The starting design was a 120-residue nanobody, modelled against the helices of a DUF1104 domain-containing protein from Sulfurimonas. All structures and binding outcomes described here were computed predictions, and none came from an assay. Residues are numbered sequentially along each chain, not by an antibody scheme.

Target sequence: MKKITFAIIMTFTFTGSIYANECLESLNKYNEYSDLSKDATDNKIKLKHESASMDYLKKVSIYCDHLKEEEREDIEQVLEDYKKK

Starting design: QVQLQESGGGLVQAGGSLRLSCAASGSISNINFMGWYRQAPGKQRELVAHSSSGGITNYADSVKGRFTISRDNAKNTVYLQMNSLKPEDTAVYYCNALRKPGVLKVDDYWGQGTQVTVSS

Structure prediction before any mutation:
């Protein structure tokens, strides 16, 4: 069984809004494609990853802007906890 | 808050050229992307070109080879050189900037738009 999206995003327990889940997924994808763009040596691949990173950054703007304050605080805590692993 | 100020639009005959400018001011740290969208009457707004802070540029297929985006990071200004203009390039052109001041904070700023009209 594949759990790539939620294993990458978190061990997180959001029963929250669709916006909270999309915010985290979009943020993880933005970071992933931003890193792939920086690491790519072929210019065509680099452009593809950079364009994808921009698309996900726009989604972060959309979904994370709709978060309630409590949801934002929960996500920030979860991300901070993930970094400490 | 970021303010985007466009300039350079106008009326031009087919085959002509225009250069659009967009200057960002205000809280301008952490601008990740700047670029141009356009919207013709009755159509959806579409990406024309964008430039990342790292200098990577991308273009819509319809403008490749005719339009050139450039970015002056010191001035937080993006330019769109439009050559070989066609009537189908007629649209309102919007400057766009994506700024990420925090982990979950992304601001998507739009200018008021500048009209480009290409006569046959």
């Amino acid at each position: 069984m594949k759990k790539i999206t939620f294993a990458i995003i978190m061990t997180f327990t959001f029963t929250g809004s669709i916006y909270a889940n999309e915010c985290l997924e979009s943020l993880n994808k933005y970071n992933e494609y931003s890193d792939l763009s920086k690491d790519a040596t072929d210019n065509k691949i680099k452009l593809k990853h950079e364009s994808a990173s921009m698309d996900y950054l726009k989604k972060v703007s959309i979904y994370c802007d709709h978060l309630k304050e409590e949801e934002r605080e929960d996500i920030e805590q979860v991300l901070e906890d993930y970094k400490k692993k | 808050q970021v303010q985007l100020q466009e300039s350079g639009g106008g009326l031009v005959q087919a085959g002509g050229s225009l250069r659009l400018s967009c200057a960002a001011s205000g809280s301008i740290s952490n601008i990740n992307f700047m670029g141009w969208y356009r919207q013709a009457p009755g159509k959806q707004r579409e990406l024309v070109a964008h430039s990342s802070s790292g200098g990577i540029t991308n273009y819509a297929d319809s403008v490749k080879g005719r339009f050139t985006i450039s970015r002056d990071n010191a001035k937080n200004t993006v330019y769109l050189q439009m050559n070989s203009l066609k009537p189908e390039d007629t649209a309102v052109y919007y400057c766009n900037a994506l700024r990420k001041p925090g982990v979950l904070k992304v601001d998507d700023y739009w200018g008021q738009g500048t009209q480009v009209t290409v006569s046959s």

The binder's Phe33, in CDR1, lay across target Glu50, Ser53, Met54 and Leu57. CDR2 met the target from Lys46 to Met54. CDR3 placed Leu98 and Val106 around target Leu57 and extended Leu104 to target Arg72, Ile75 and Glu76, while its Asn96 and Asp108 made polar contacts with target Lys58. Each candidate was compared with the parent sequence, the best design up to that point.

## Candidate 1

The edits were p.Gly54Asp/p.Val106Ala. Binder Gly54 in CDR2 had no steady contact, while Val106 rested on target Leu57, Val60 and Ser61, with a backbone hydrogen bond to Ser61. Predicted binding was improved, and this became the parent sequence. Ala106 kept those neighbours without the bond, and Asp54 grazed target Lys38. Either a closer fit or a weak charge attraction could have helped.

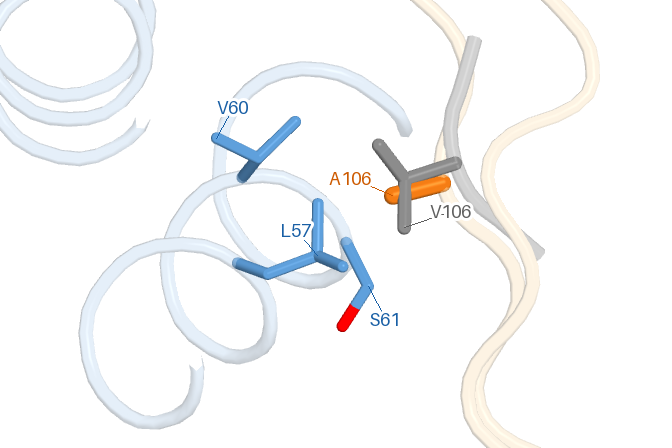
The p.Val106Ala edit beside target Leu57, Val60 and Ser61, with the old side chain gray, the new one orange and target residues blue. Only one of the repeated predictions is pictured each time, with dashes for its possible hydrogen bonds; the text goes by what most predictions agree on, which may be fewer bonds.

## Candidate 2

In p.Phe33Ile/p.Leu104Met, the binder gave up a ring lying on target Glu50, Met54 and Leu57, and a leucine touching target Leu27, Arg72, Ile75 and Glu76. Computed binding went down sharply, and no reliable arrangement emerged. Both replacements were hydrophobic, suggesting that shape mattered, though neither could be blamed individually.

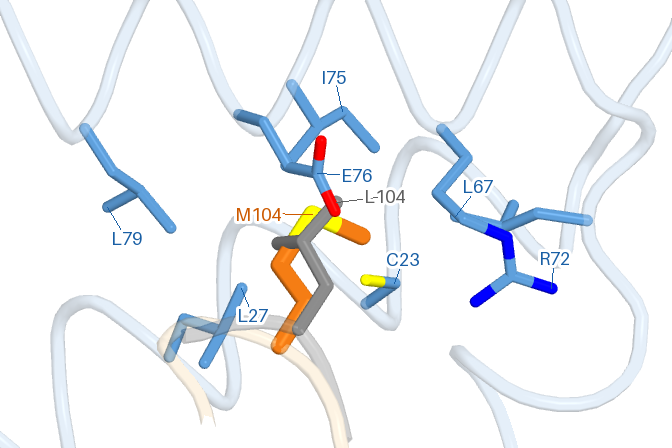
The p.Leu104Met edit near target Leu27, Arg72, Ile75 and Glu76.

## Candidate 3

The edit p.Asn32Met replaced a CDR1 residue that hydrogen-bonded to target Tyr30 and touched target Leu57. The modelled interaction got stronger, and the edit was carried forward. Met32 lost the bond but stayed against Leu57, where a nonpolar side chain was probably a better partner than an amide.

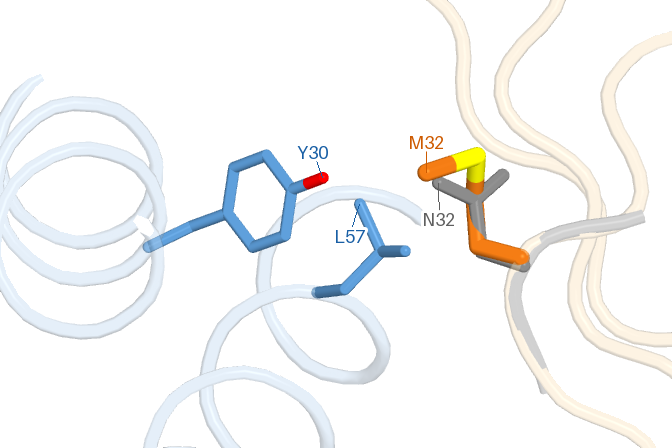
The p.Asn32Met edit with target Tyr30 and Leu57.

## Candidate 4

With p.Phe33Gly, the binder's side chain over target Glu50, Met54 and Leu57 was removed. This candidate was expected to be a much weaker binder and could not be placed with confidence. Glycine presumably left a central hydrophobic patch uncovered.

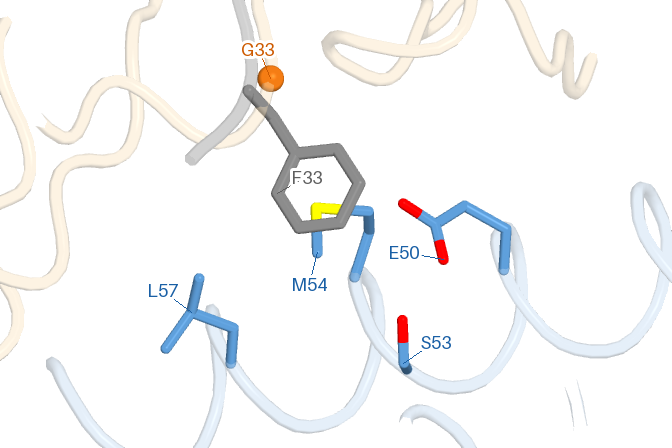
The p.Phe33Gly edit facing target Glu50, Ser53, Met54 and Leu57.

## Candidate 5

Binder Asp108, the salt-bridge partner of target Lys58, was changed by p.Asp108Tyr. Predicted binding was greatly reduced, leaving the complex poorly defined. Tyrosine could not balance the lysine's charge, and its bulk may have added to the cost.

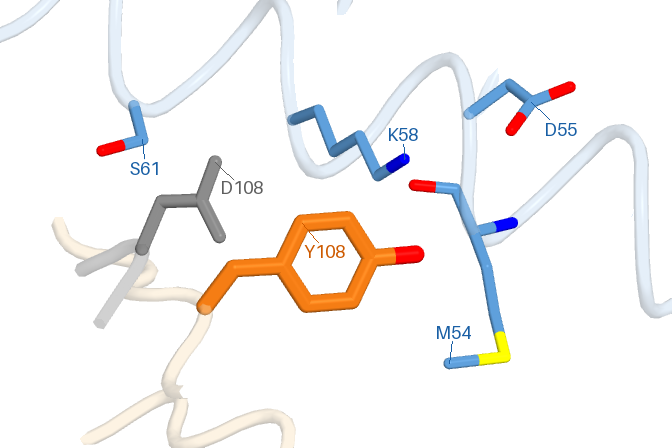
The p.Asp108Tyr edit near target Met54, Asp55, Lys58 and Ser61.

## Candidate 6

The edit p.Asp107Gln neutralised a CDR3 residue that only brushed target Ser61. Predicted binding was essentially unchanged, and the parent sequence stayed. Gln107 was equally peripheral. A salt bridge between binder Lys105 and target Asp65 disappeared, apparently at little cost.

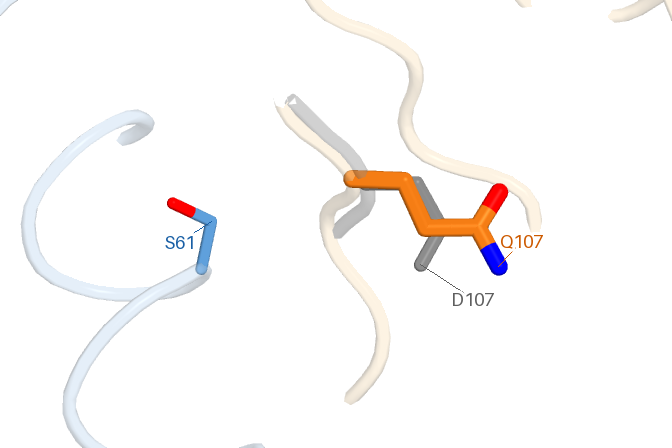
The p.Asp107Gln edit beside target Ser61.

## Candidate 7

In p.Phe33Lys, a flexible, positive side chain replaced the binder's ring on target Glu50, Met54 and Leu57. The modelled interaction got far weaker, with no dependable binding mode. Any attraction to Glu50 seemingly failed to repay the lost hydrophobic cover.

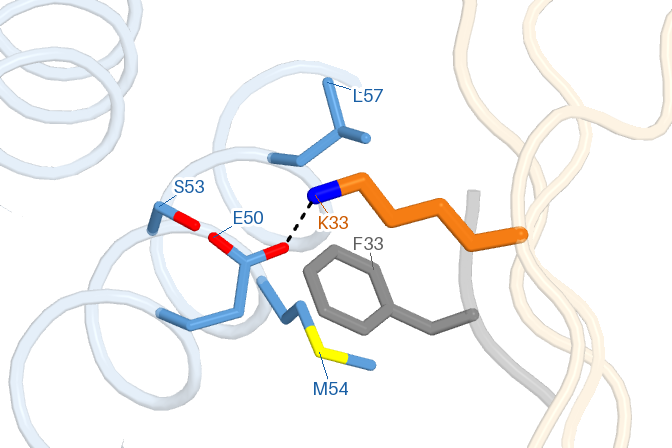
The p.Phe33Lys edit opposite target Glu50, Ser53, Met54 and Leu57.

## Candidate 8

Two CDR3 leucines changed in p.Leu98Tyr/p.Leu104Lys. Leu98 had touched target Leu57 and Lys58, and Leu104 target Arg72, Ile75 and Glu76. Computed binding went down steeply, and the binder's position became uncertain. Crowding by tyrosine or repulsion between the new lysine and Arg72 could have been responsible.

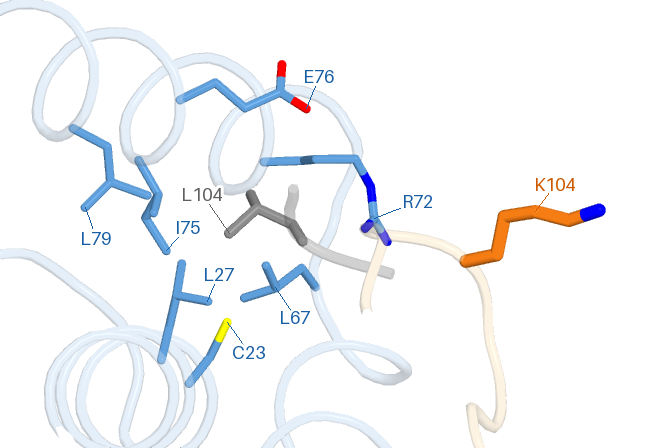
The p.Leu104Lys edit, laid onto the earlier design's pose, near target Leu27, Arg72, Ile75 and Glu76.

## Candidate 9

The edit p.Ile56Asn made a CDR2 residue polar where it leaned on target Lys46 and Glu50. Computed binding held about level, and the edit was not kept. Asn56 touched target Leu47 and Glu50 and hydrogen-bonded to the latter, but binder Asp54 now lay close to that same negative charge. Gains and losses may have cancelled.

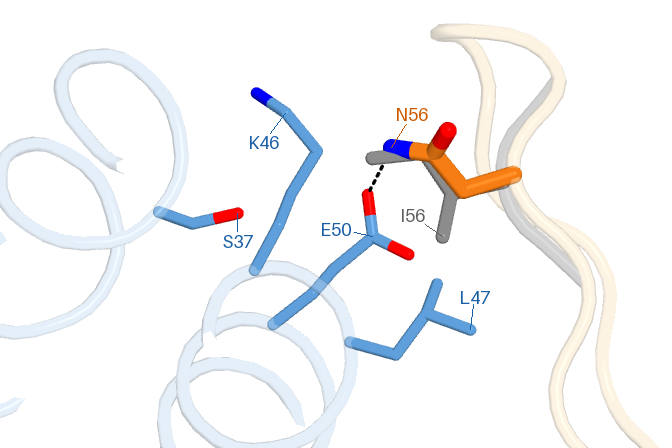
The p.Ile56Asn edit with target Lys46, Leu47 and Glu50.

## Candidate 10

Binder Ala106, seated against target Leu57, Val60 and Ser61, was lengthened by p.Ala106Met. A much weaker binder was predicted, without a trustworthy placement. The space against the helix was probably too shallow for methionine.

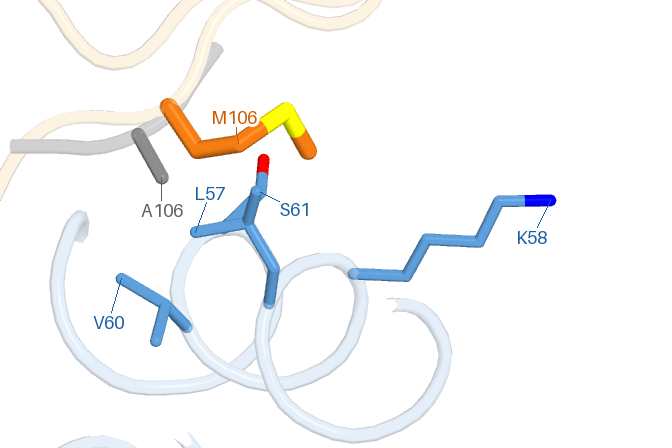
The p.Ala106Met edit facing target Leu57, Lys58, Val60 and Ser61.

## Candidate 11

With p.Ala106Ile, a branched side chain replaced the binder's methyl group on target Leu57, Val60 and Ser61. Predicted binding was strongly reduced. Ile106 nevertheless kept all those neighbours and regained the backbone hydrogen bond to Ser61. The contacts did not explain the loss, although extra bulk may have strained the fit.

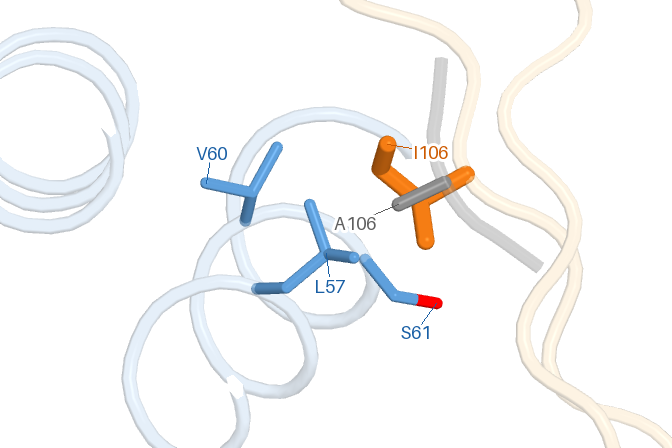
The p.Ala106Ile edit against target Leu57, Val60 and Ser61.

## Candidate 12

The edit p.Ile56Val shortened the binder side chain that met target Lys46 and Glu50. The modelled interaction stayed about as strong, and the parent sequence was retained. Val56 reached only Glu50, suggesting that the Lys46 contact contributed little.

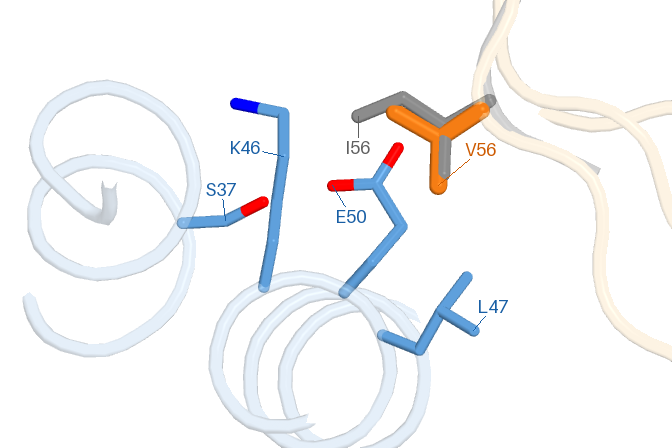
The p.Ile56Val edit near target Lys46, Leu47 and Glu50.

## Candidate 13

The pair p.Ser52Ile/p.Leu98Asp altered binder Ser52, which touched target Glu50, and Leu98, which lay on target Leu57 and Lys58. The modelled interaction got much weaker, and no convincing complex formed. Isoleucine may have crowded Glu50, or aspartate may have been ill suited to Leu57 despite the nearby lysine.

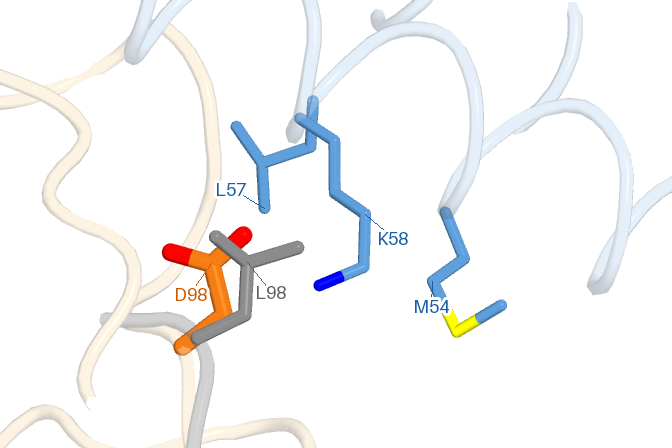
The p.Leu98Asp edit, laid onto the earlier design's pose, by target Met54, Leu57 and Lys58.

## Candidate 14

In p.Leu104Arg, the binder's leucine against target Arg72, Ile75 and Glu76 became long and positive. Computed binding went down heavily, with the docking left unresolved. Arginine might have paired with Glu76, but its size and its like charge beside Arg72 probably counted for more.

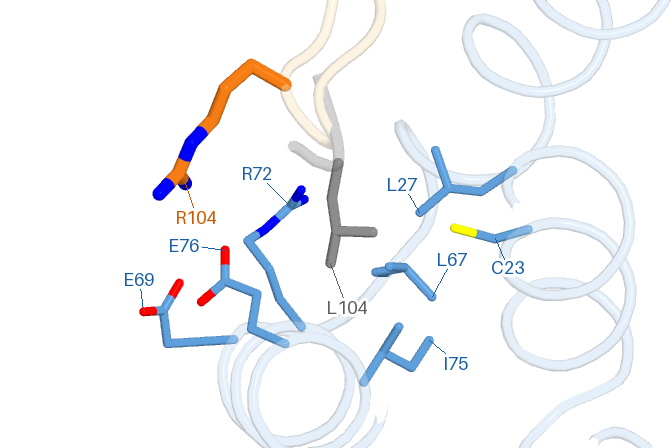
The p.Leu104Arg edit, laid onto the earlier design's pose, near target Arg72, Ile75 and Glu76.

## Candidate 15

The edit p.Phe33Met exchanged the binder's ring on target Glu50, Met54 and Leu57 for a flexible nonpolar chain. Predicted binding was severely reduced, and no credible arrangement was found. Taken with the glycine and lysine results, this suggested a need for a broad, rigid ring rather than hydrophobicity alone.

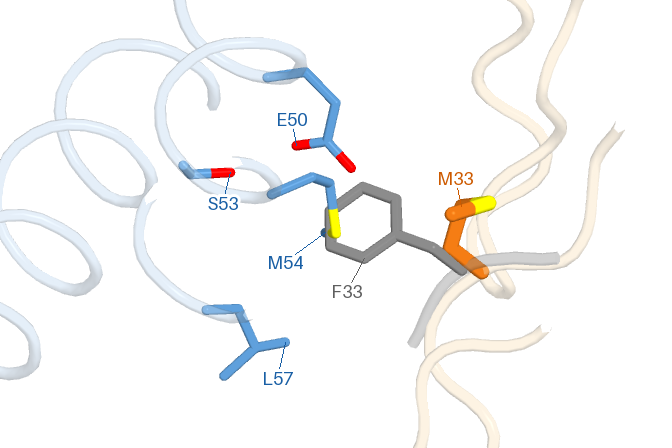
The p.Phe33Met edit over target Glu50, Ser53, Met54 and Leu57.

## Candidate 16

Binder Asp54, in marginal contact with target Lys38, was replaced through p.Asp54Val. The candidate was expected to be a weaker binder. Val54 merely skimmed target Glu50. Such faint contacts explained little, though lost attraction to Lys38 or a less comfortable loop turn was plausible.

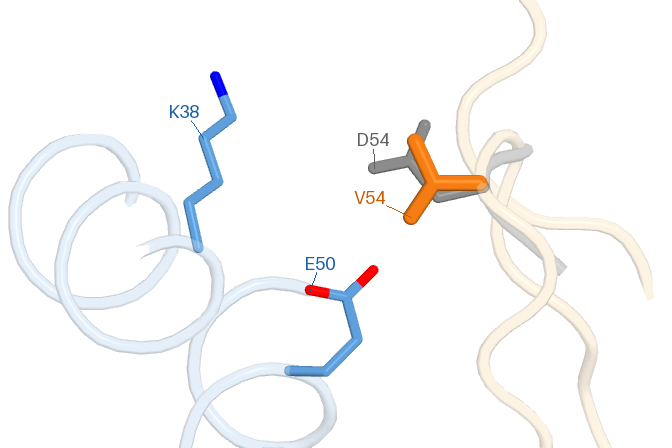
The p.Asp54Val edit with target Lys38 and Glu50.

## Candidate 17

The edit p.Leu104Thr put a small polar residue where the binder's leucine met target Arg72, Ile75 and Glu76. Computed binding went up, making this the parent sequence. Thr104 kept those contacts, touched target Leu27, and hydrogen-bonded to Arg72 and Glu76, with a backbone bond to Arg72 as well. Binder Lys105 lost its salt bridge to target Asp65 and settled against Arg72. Threonine's methyl and hydroxyl groups probably suited this partly nonpolar, partly charged site.

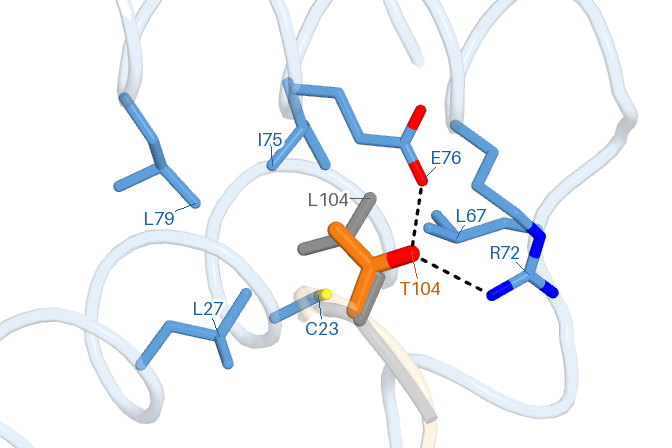
The p.Leu104Thr edit among target Leu27, Arg72, Ile75 and Glu76.

## Candidate 18

In p.Gly102Ser/p.Ala106Val, binder Gly102 had no lasting contact, while Ala106 sat on target Leu57, Val60 and Ser61. The modelled interaction got weaker, so the parent sequence stood. Ser102 stayed clear of the target, and Val106 restored the backbone bond to Ser61. The result fitted a preference for alanine at 106, but serine could also have restricted the loop.

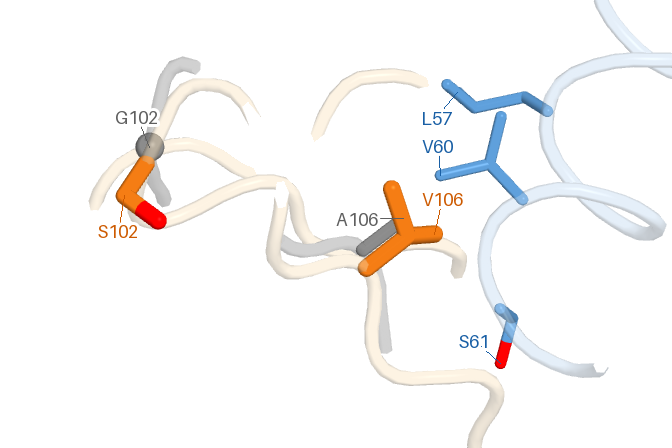
The p.Ala106Val edit of p.Gly102Ser/p.Ala106Val, beside target Leu57, Val60 and Ser61.

## What the predictions favored

The best design was candidate 17, carrying p.Asn32Met/p.Gly54Asp/p.Val106Ala/p.Leu104Thr. It was expected to be a far stronger binder than the starting design, although its modelled interface was only moderately certain.

Final sequence: QVQLQESGGGLVQAGGSLRLSCAASGSISNIMFMGWYRQAPGKQRELVAHSSSDGITNYADSVKGRFTISRDNAKNTVYLQMNSLKPEDTAVYYCNALRKPGVTKADDYWGQGTQVTVSS

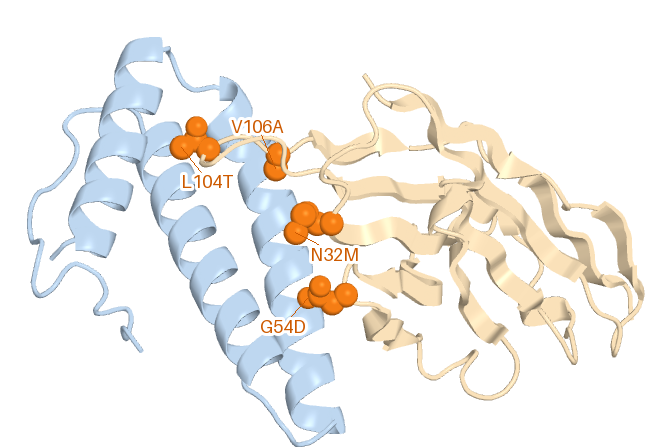
The whole final complex, with the target pale blue, the binder pale orange and side chains that differ from the start as orange spheres.

The predictions favored hydrophobic cover for target Met54 and Leu57, with Phe33 at the centre and Met32 alongside. Binder Leu98 also lay there, though it was never changed alone. Target Lys58 was best served by keeping the negative Asp108. At binder position 106, small alanine was preferred against target Leu57, Val60 and Ser61, and at 104, compact threonine could hydrogen-bond to target Arg72 and Glu76. On the binder's periphery, aspartate outperformed valine at 54, while 56 and 107 tolerated the edits tried.

The changes to avoid were removing the ring at 33, losing the charge at 108, adding bulk at 106 and placing a long positive side chain at 104. Hydrogen bonds alone were a poor guide, since predicted binding appeared to depend on each side chain also fitting its site in size and polarity.